# A minibinder against bacterial ribosomal protein uL18

The target is bacterial uL18, a protein of the large ribosomal subunit that associates with 5S rRNA.

Target sequence: MGKSTDRSLARHRRRKRVRKKIFGTRDRPRLSLHKSNRYIYAQLIDDTEGKTLVFASSTKSSKTKGSSAKSLKVAEDLGKRLAGELKKKGIKQLVLDRNGYPYHGRIKIIAEVLRSQGIIF

Starting sequence of the 66-residue binder: EILIFDSPEELVEFFREVLNDKEIKKSRKKDLFEMLEELLKNPVFRRTFRRQIRELRRLLEEYRNQ

Computed backbone of the complex, before any changes:
């Protein structure tokens, strides 16, 4: 007496469970990281306002392989600069959005520097 | 070197200033506009800076004509 309707509702409930797991606010912004062989980019995003609070980019230095000692130093510098910006804005925490990059190399360095500077995530 | 901006508008103004700066080293100006060119190819950057893309492309084109 409604068995087919019950199955349809169950499928709808399963489909609706998809939620964005990574969401930033002004007080806990989303740190979105992107990289190429030459550059690394970072944004601190307030998703409630749809605003980028900070955009940071390396300029020119790692023109070679992305995991060279030079590129890791640039990632370290980026992490320190991001921590500074967070402190200036009174922000002590963030949500890390790796955008699918594995947790190693430049991404890992940035995250570890941020944690060493007292940023919680 | 790390460049940091508090808004998309600030980034546009930075590149506008770089384009018109007669004292900046040619190699640094080149490096910055190469960075902009690569950023404009990035889909995430383009989405975030959606409202600024036309002006950023205009600045890049103007640089290429120098």

The site centers on an exposed target strand running through F55, S57 and T59. On one side lies a helix bearing L78, R81, E85 and K89; on the other are H34, R38, Y39 and Y41. The binder pairs its N-terminal strand with the exposed edge and lays its helices over the aromatic residues nearby. All structures and binding outcomes described here are computed, with no affinity measurements behind them.

## E1->Q/I4->V/F49->M

This triple substitution ranks worse than the starting design, which remains the current lead. Binder Q1 keeps the backbone hydrogen bonds to target T59 but no longer packs against it, and V4 reaches the same neighbors as isoleucine. M49 gives up the contact with target F55. The cost cannot be assigned to any one change.

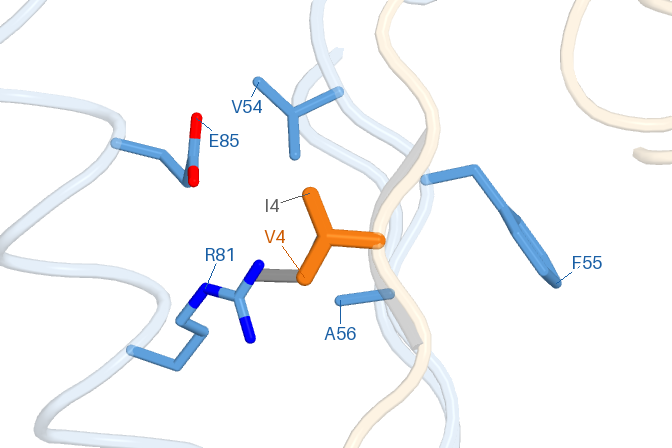
I4->V near target A56, R81 and E85, with the old side chain gray, the new one orange and target residues blue. Only one of the repeated predictions is pictured each time, with dashes for its possible hydrogen bonds; only those that persist from model to model count as bonds in the text.

## D6->H

D6->H is expected to enhance affinity greatly. In the loop after the binder strand, aspartate forms a salt bridge with target K89 but also sits close to the negative charge of target E85. Histidine trades that bridge for a hydrogen bond to E85, and binder N42 gains one to target H34. Replacing repulsion with a compatible polar contact probably explains the gain. This design becomes the current lead.

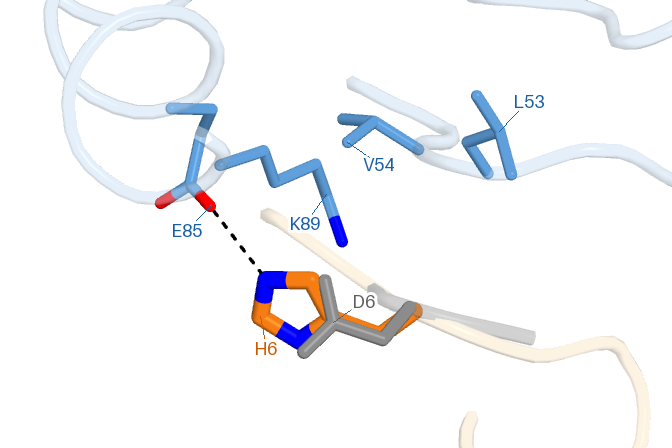
D6->H beside target E85 and K89.

## F5->D/H6->Y/L39->F

Predicted binding is far weaker with F5->D/H6->Y/L39->F, and no reliable complex emerges. In the current lead, binder F5 pairs with the backbone of target F55, and both F5 and L39 pack against that residue. A carboxylate would plausibly suit this aromatic patch poorly, although the other two substitutions may contribute.

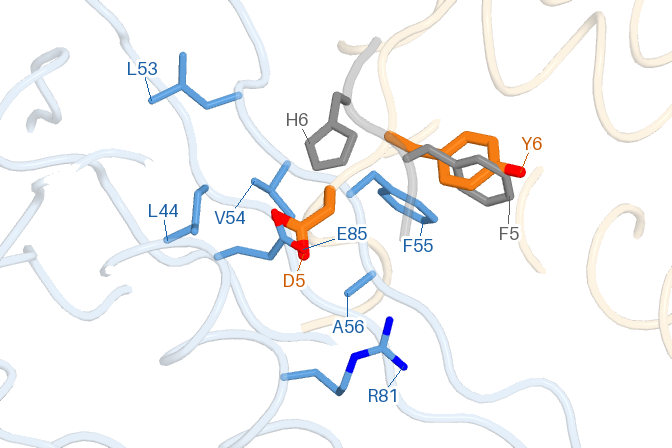
F5->D/H6->Y laid onto the earlier design's pose, near target F55 and E85.

## I2->Q/L3->T/L39->F

The I2->Q/L3->T/L39->F design is a much poorer predicted binder, and its placement is uncertain. Binder I2 normally rests against target S58, L78 and R81, and L3 against target T59. Making both strand residues polar may remove the packing that supports the backbone pairing.

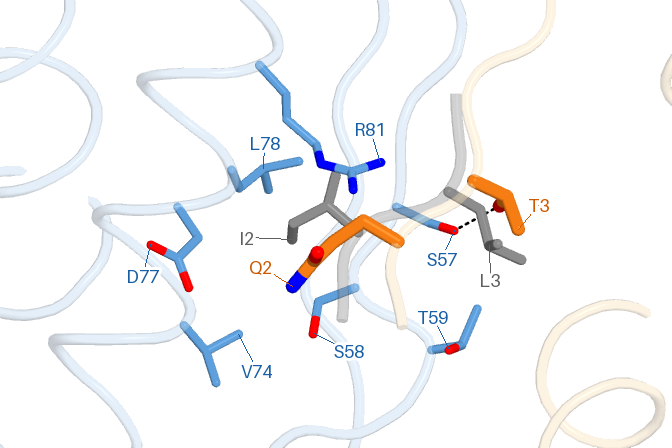
I2->Q/L3->T among target S57, T59, L78 and R81.

## I2->N

On its own, I2->N ranks far worse. The binder can no longer be placed with confidence, so one substitution here is enough to unsettle the model. Asparagine's short, polar side chain is probably a poor replacement for hydrocarbon against target L78 and the aliphatic stem of R81.

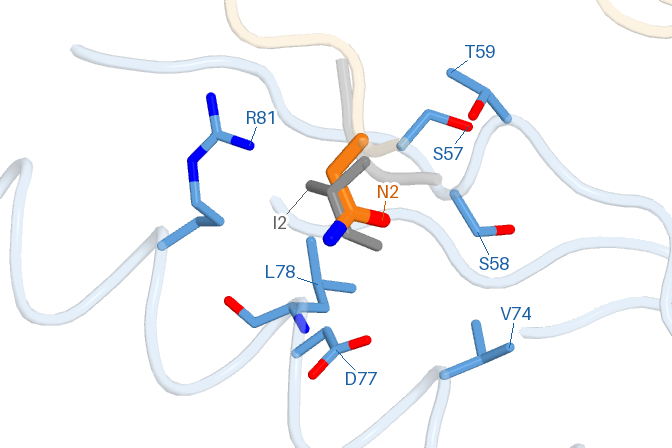
I2->N near target S58, L78 and R81.

## I2->H

I2->H is predicted to diminish binding sharply, again without a dependable bound structure. Histidine offers more bulk than asparagine, but its flat, polar ring apparently cannot reproduce the fit of isoleucine between the target's strand and helix.

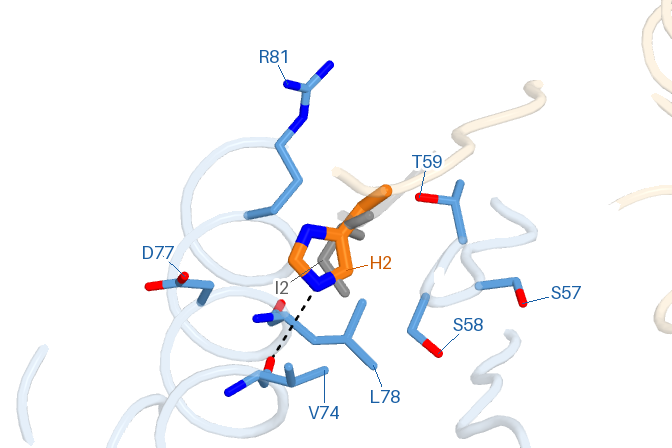
I2->H with target S58, D77, L78 and R81.

## I2->Q

With I2->Q alone, predicted binding is much weaker. Glutamine still touches target L78, but loses the packing on S58 and R81 and the backbone hydrogen bond to R81. The three single substitutions together suggest that this niche needs a well-fitted nonpolar side chain.

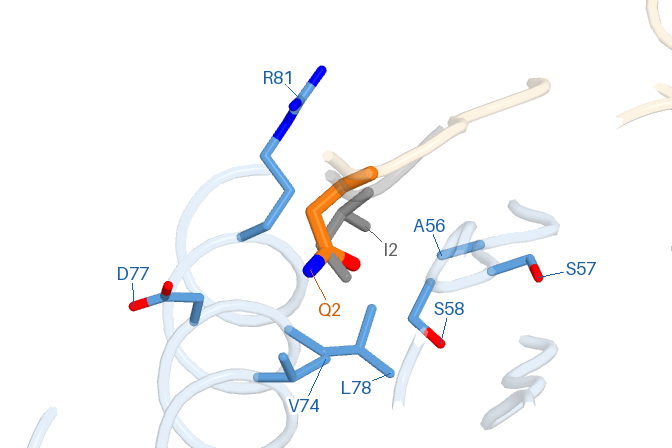
I2->Q alongside target S58, L78 and R81.

## L3->I/D31->E/L39->F

The combination L3->I/D31->E/L39->F ranks worse. Binder I3 preserves the strand contacts with target S57 and T59, E31 packs against target K60, and F39 adds target S57 to its neighbors Y41 and F55. These contacts do not explain the decline, and touching more of the target evidently guarantees no gain.

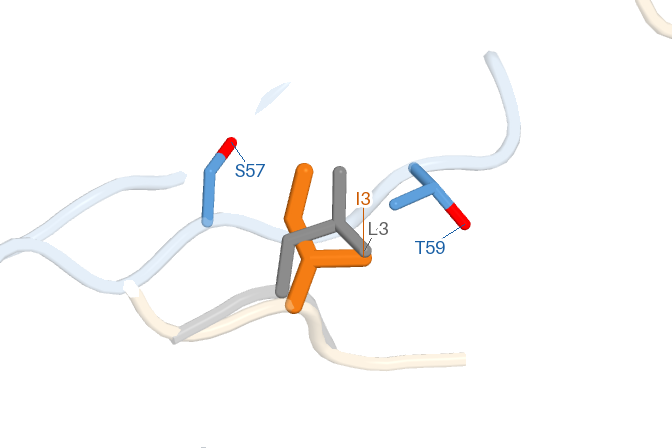
L3->I next to target S57 and T59.

## E1->T/I2->N/E38->H

E1->T/I2->N/E38->H is expected to reduce affinity greatly and yields no trustworthy pose. It alters the start of the binder strand and removes the glutamate that hydrogen-bonds to target S36. Since I2->N alone has a similar effect, little can be inferred about its companions.

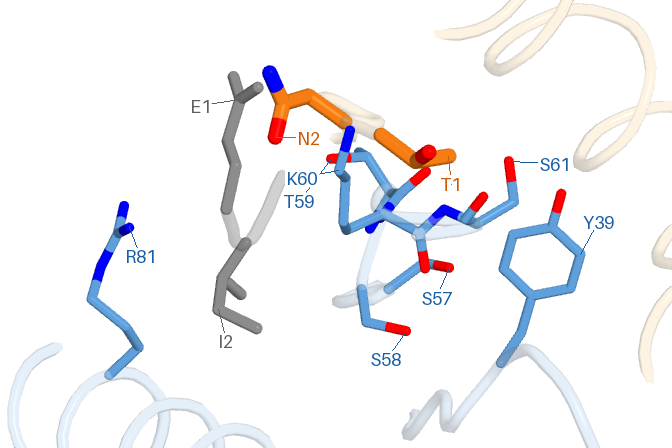
E1->T/I2->N laid onto the earlier design's pose, near target S58, T59 and R81.

## H6->N/L32->I/E34->D

This design, H6->N/L32->I/E34->D, ranks far worse. Binder N6 hydrogen-bonds to both target E85 and K89, but the second helix loosens its hold: I32 loses a marginal contact with target T59, and D34 lacks the salt bridge to target R38. The bond from binder N42 to target H34 also disappears. These losses may outweigh the added hydrogen bond, though no substitution is isolated.

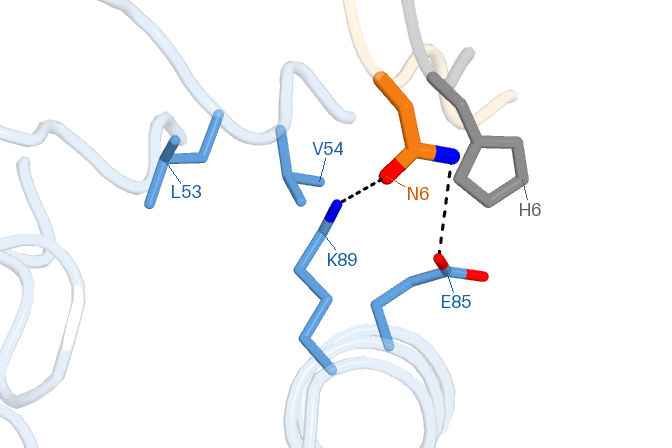
H6->N beside target E85 and K89.

## E34->D/L39->A/F49->M

E34->D/L39->A/F49->M is predicted to boost binding. Here binder D34 keeps the salt bridge to target R38 and packs against R38 and Y39. Binder A39 gives up target F55 but makes a backbone hydrogen bond to target Y41, while M49 has no lasting contact. Binder R28 and D31 gain hydrogen bonds to target T59 and Y39, respectively.

Smaller side chains may let the second helix settle closer to the target tyrosines. E34->D and F49->M each appear in poorer designs too, so the credit belongs to the combination. All three join H6 in the current lead.

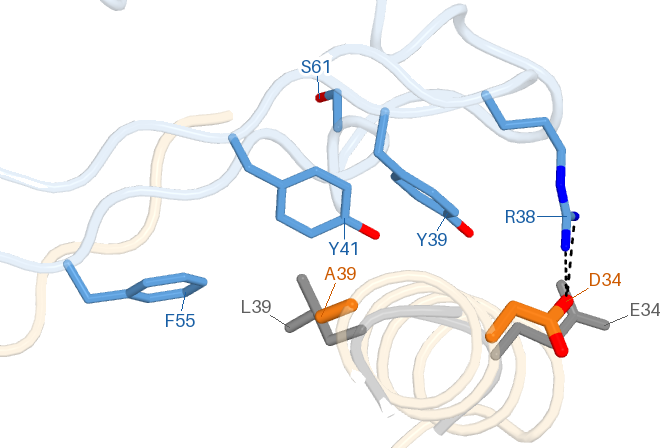
E34->D/L39->A with target R38, Y39, Y41 and F55.

## E1->Q/I4->V/V44->E

Against the new lead, E1->Q/I4->V/V44->E gives a poorer predicted binder. In the third helix, binder E44 replaces glancing contacts with a salt bridge to target R30, although binder R47 now lies near that same positive charge. The shorter V4 loses target A56, and H6 stops packing on target E85. Changes along the strand may cost more than the bridge returns.

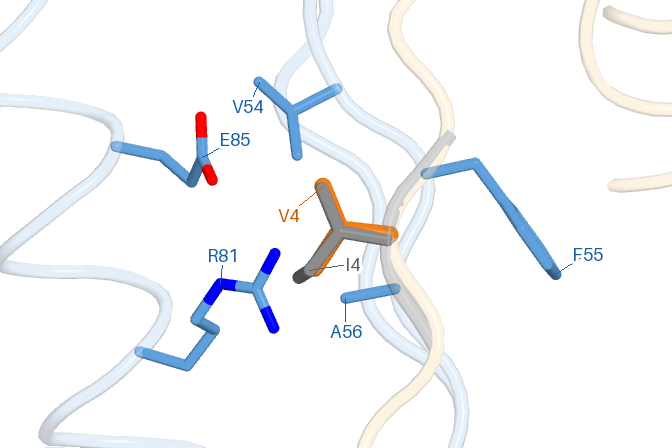
I4->V near target A56, R81 and E85.

## I24->V

I24->V leaves predicted binding essentially unchanged. Neither side chain at this binder loop position makes a persistent target contact, which probably explains why trimming it matters so little. The current lead keeps I24.

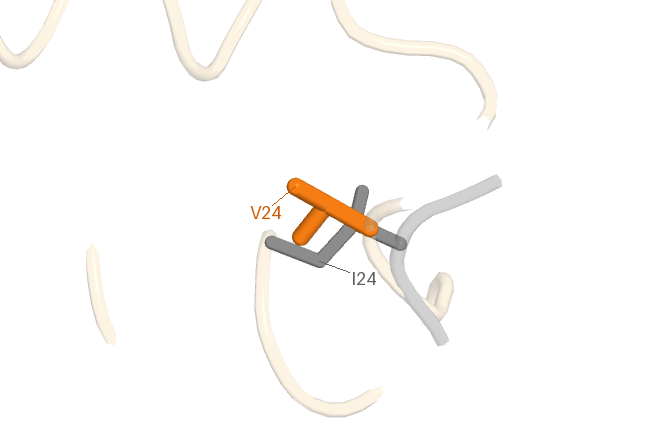
I24->V, with no target residue close enough to be drawn.

## E1->Q

By itself, E1->Q ranks far worse. Backbone pairing with target T59 survives, although the accompanying hydrogen bond now comes from the binder backbone. Farther away, binder E38 loses its salt bridge to target R38 and its packing on target S36. A negative charge may be useful near the target loop containing K60, but the local contacts do not establish why the penalty is so large.

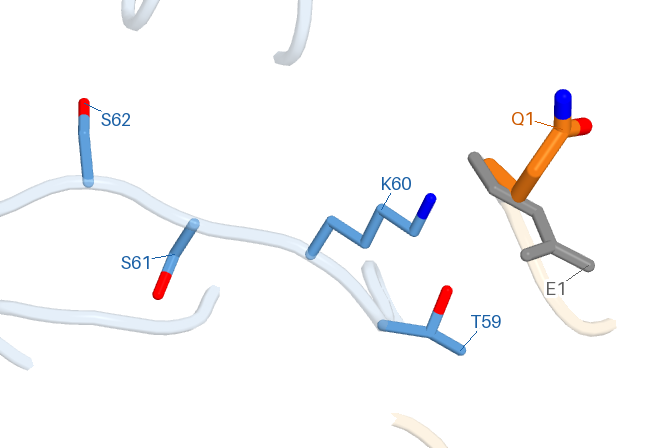
E1->Q beside target T59, K60, S61 and S62.

## I4->V/N20->A/V44->E

I4->V/N20->A/V44->E is expected to reduce affinity. Binder E44 forms a salt bridge with target R30 and a hydrogen bond with target S32, while position 20 stays off the interface. V4 again loses target A56. Every design containing V4 ranks worse, which hints that the larger isoleucine fits better, but that substitution is never tested alone.

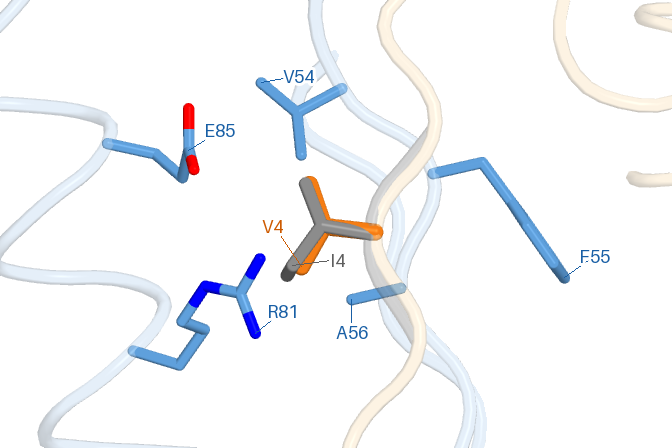
I4->V with target F55, A56, R81 and E85.

## E1->D/I2->Y/F5->M

Predicted binding is far weaker for E1->D/I2->Y/F5->M. Binder Y2 retains isoleucine's packing partners and hydrogen-bonds to the backbone of target V74, but loses the bond to target R81. M5 keeps its backbone pairing with target F55 without packing against it, and L3 no longer packs on target T59. The strand stays paired, so poorer side-chain fit is a likely cause.

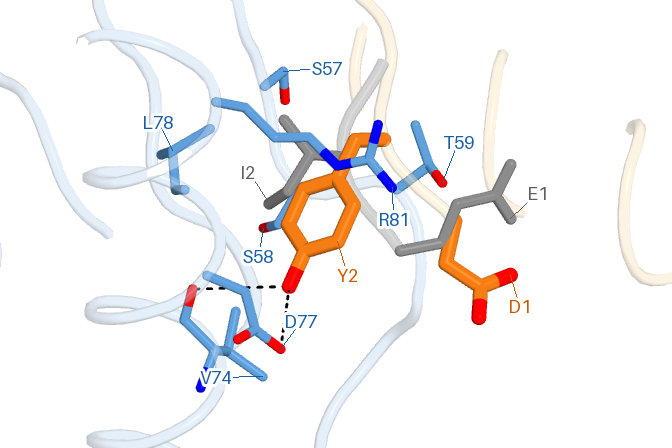
E1->D/I2->Y among target T59, V74, L78 and R81.

## E1->Q/A39->I/F45->L

The E1->Q/A39->I/F45->L design is a much poorer predicted binder. Binder I39 reaches target F55 but forfeits the backbone hydrogen bond to target Y41, while L45 still contacts F55. Binder D31 and D34 also lose contacts, consistent with added bulk shifting the helix. E1->Q alone carries a large penalty, however, so the roles of the other two remain open.

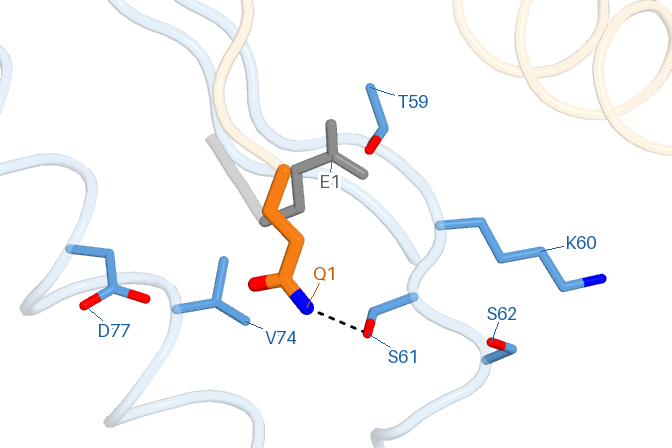
E1->Q near target T59, K60 and S61.

## The final design and what uL18 asks of a binder

The best design overall carries D6->H/E34->D/L39->A/F49->M. It ranks far better than the start, and its interface is predicted with confidence.

Final sequence: EILIFHSPEELVEFFREVLNDKEIKKSRKKDLFDMLEEALKNPVFRRTMRRQIRELRRLLEEYRNQ

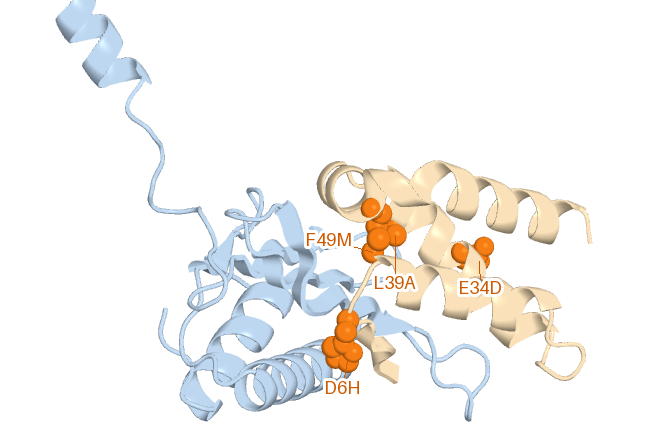
The final complex, with the target pale blue, the binder pale orange and side chains that differ from the start as orange spheres.

The predictions favor a binder strand whose residues 1, 3 and 5 pair with the backbones of target T59, S57 and F55. Single substitutions give the clearest guidance: glutamate over glutamine at position 1, isoleucine at position 2 against target L78 and R81, and histidine over aspartate at position 6 beside target E85. Support for the hydrophobic L3, I4 and F5 comes only from combined changes.

In the binder's helices, the favored arrangement sets nonpolar L11 and F45 against target F55, acidic D34 and E38 beside target R38, and D31, M35 and a small A39 along target Y39 and Y41. The predictions argue against polar replacements at position 2, an acid at position 6, and, less certainly, extra bulk at position 39. They also give no reason to trade the strand's close fit for additional contacts at the rim of the site.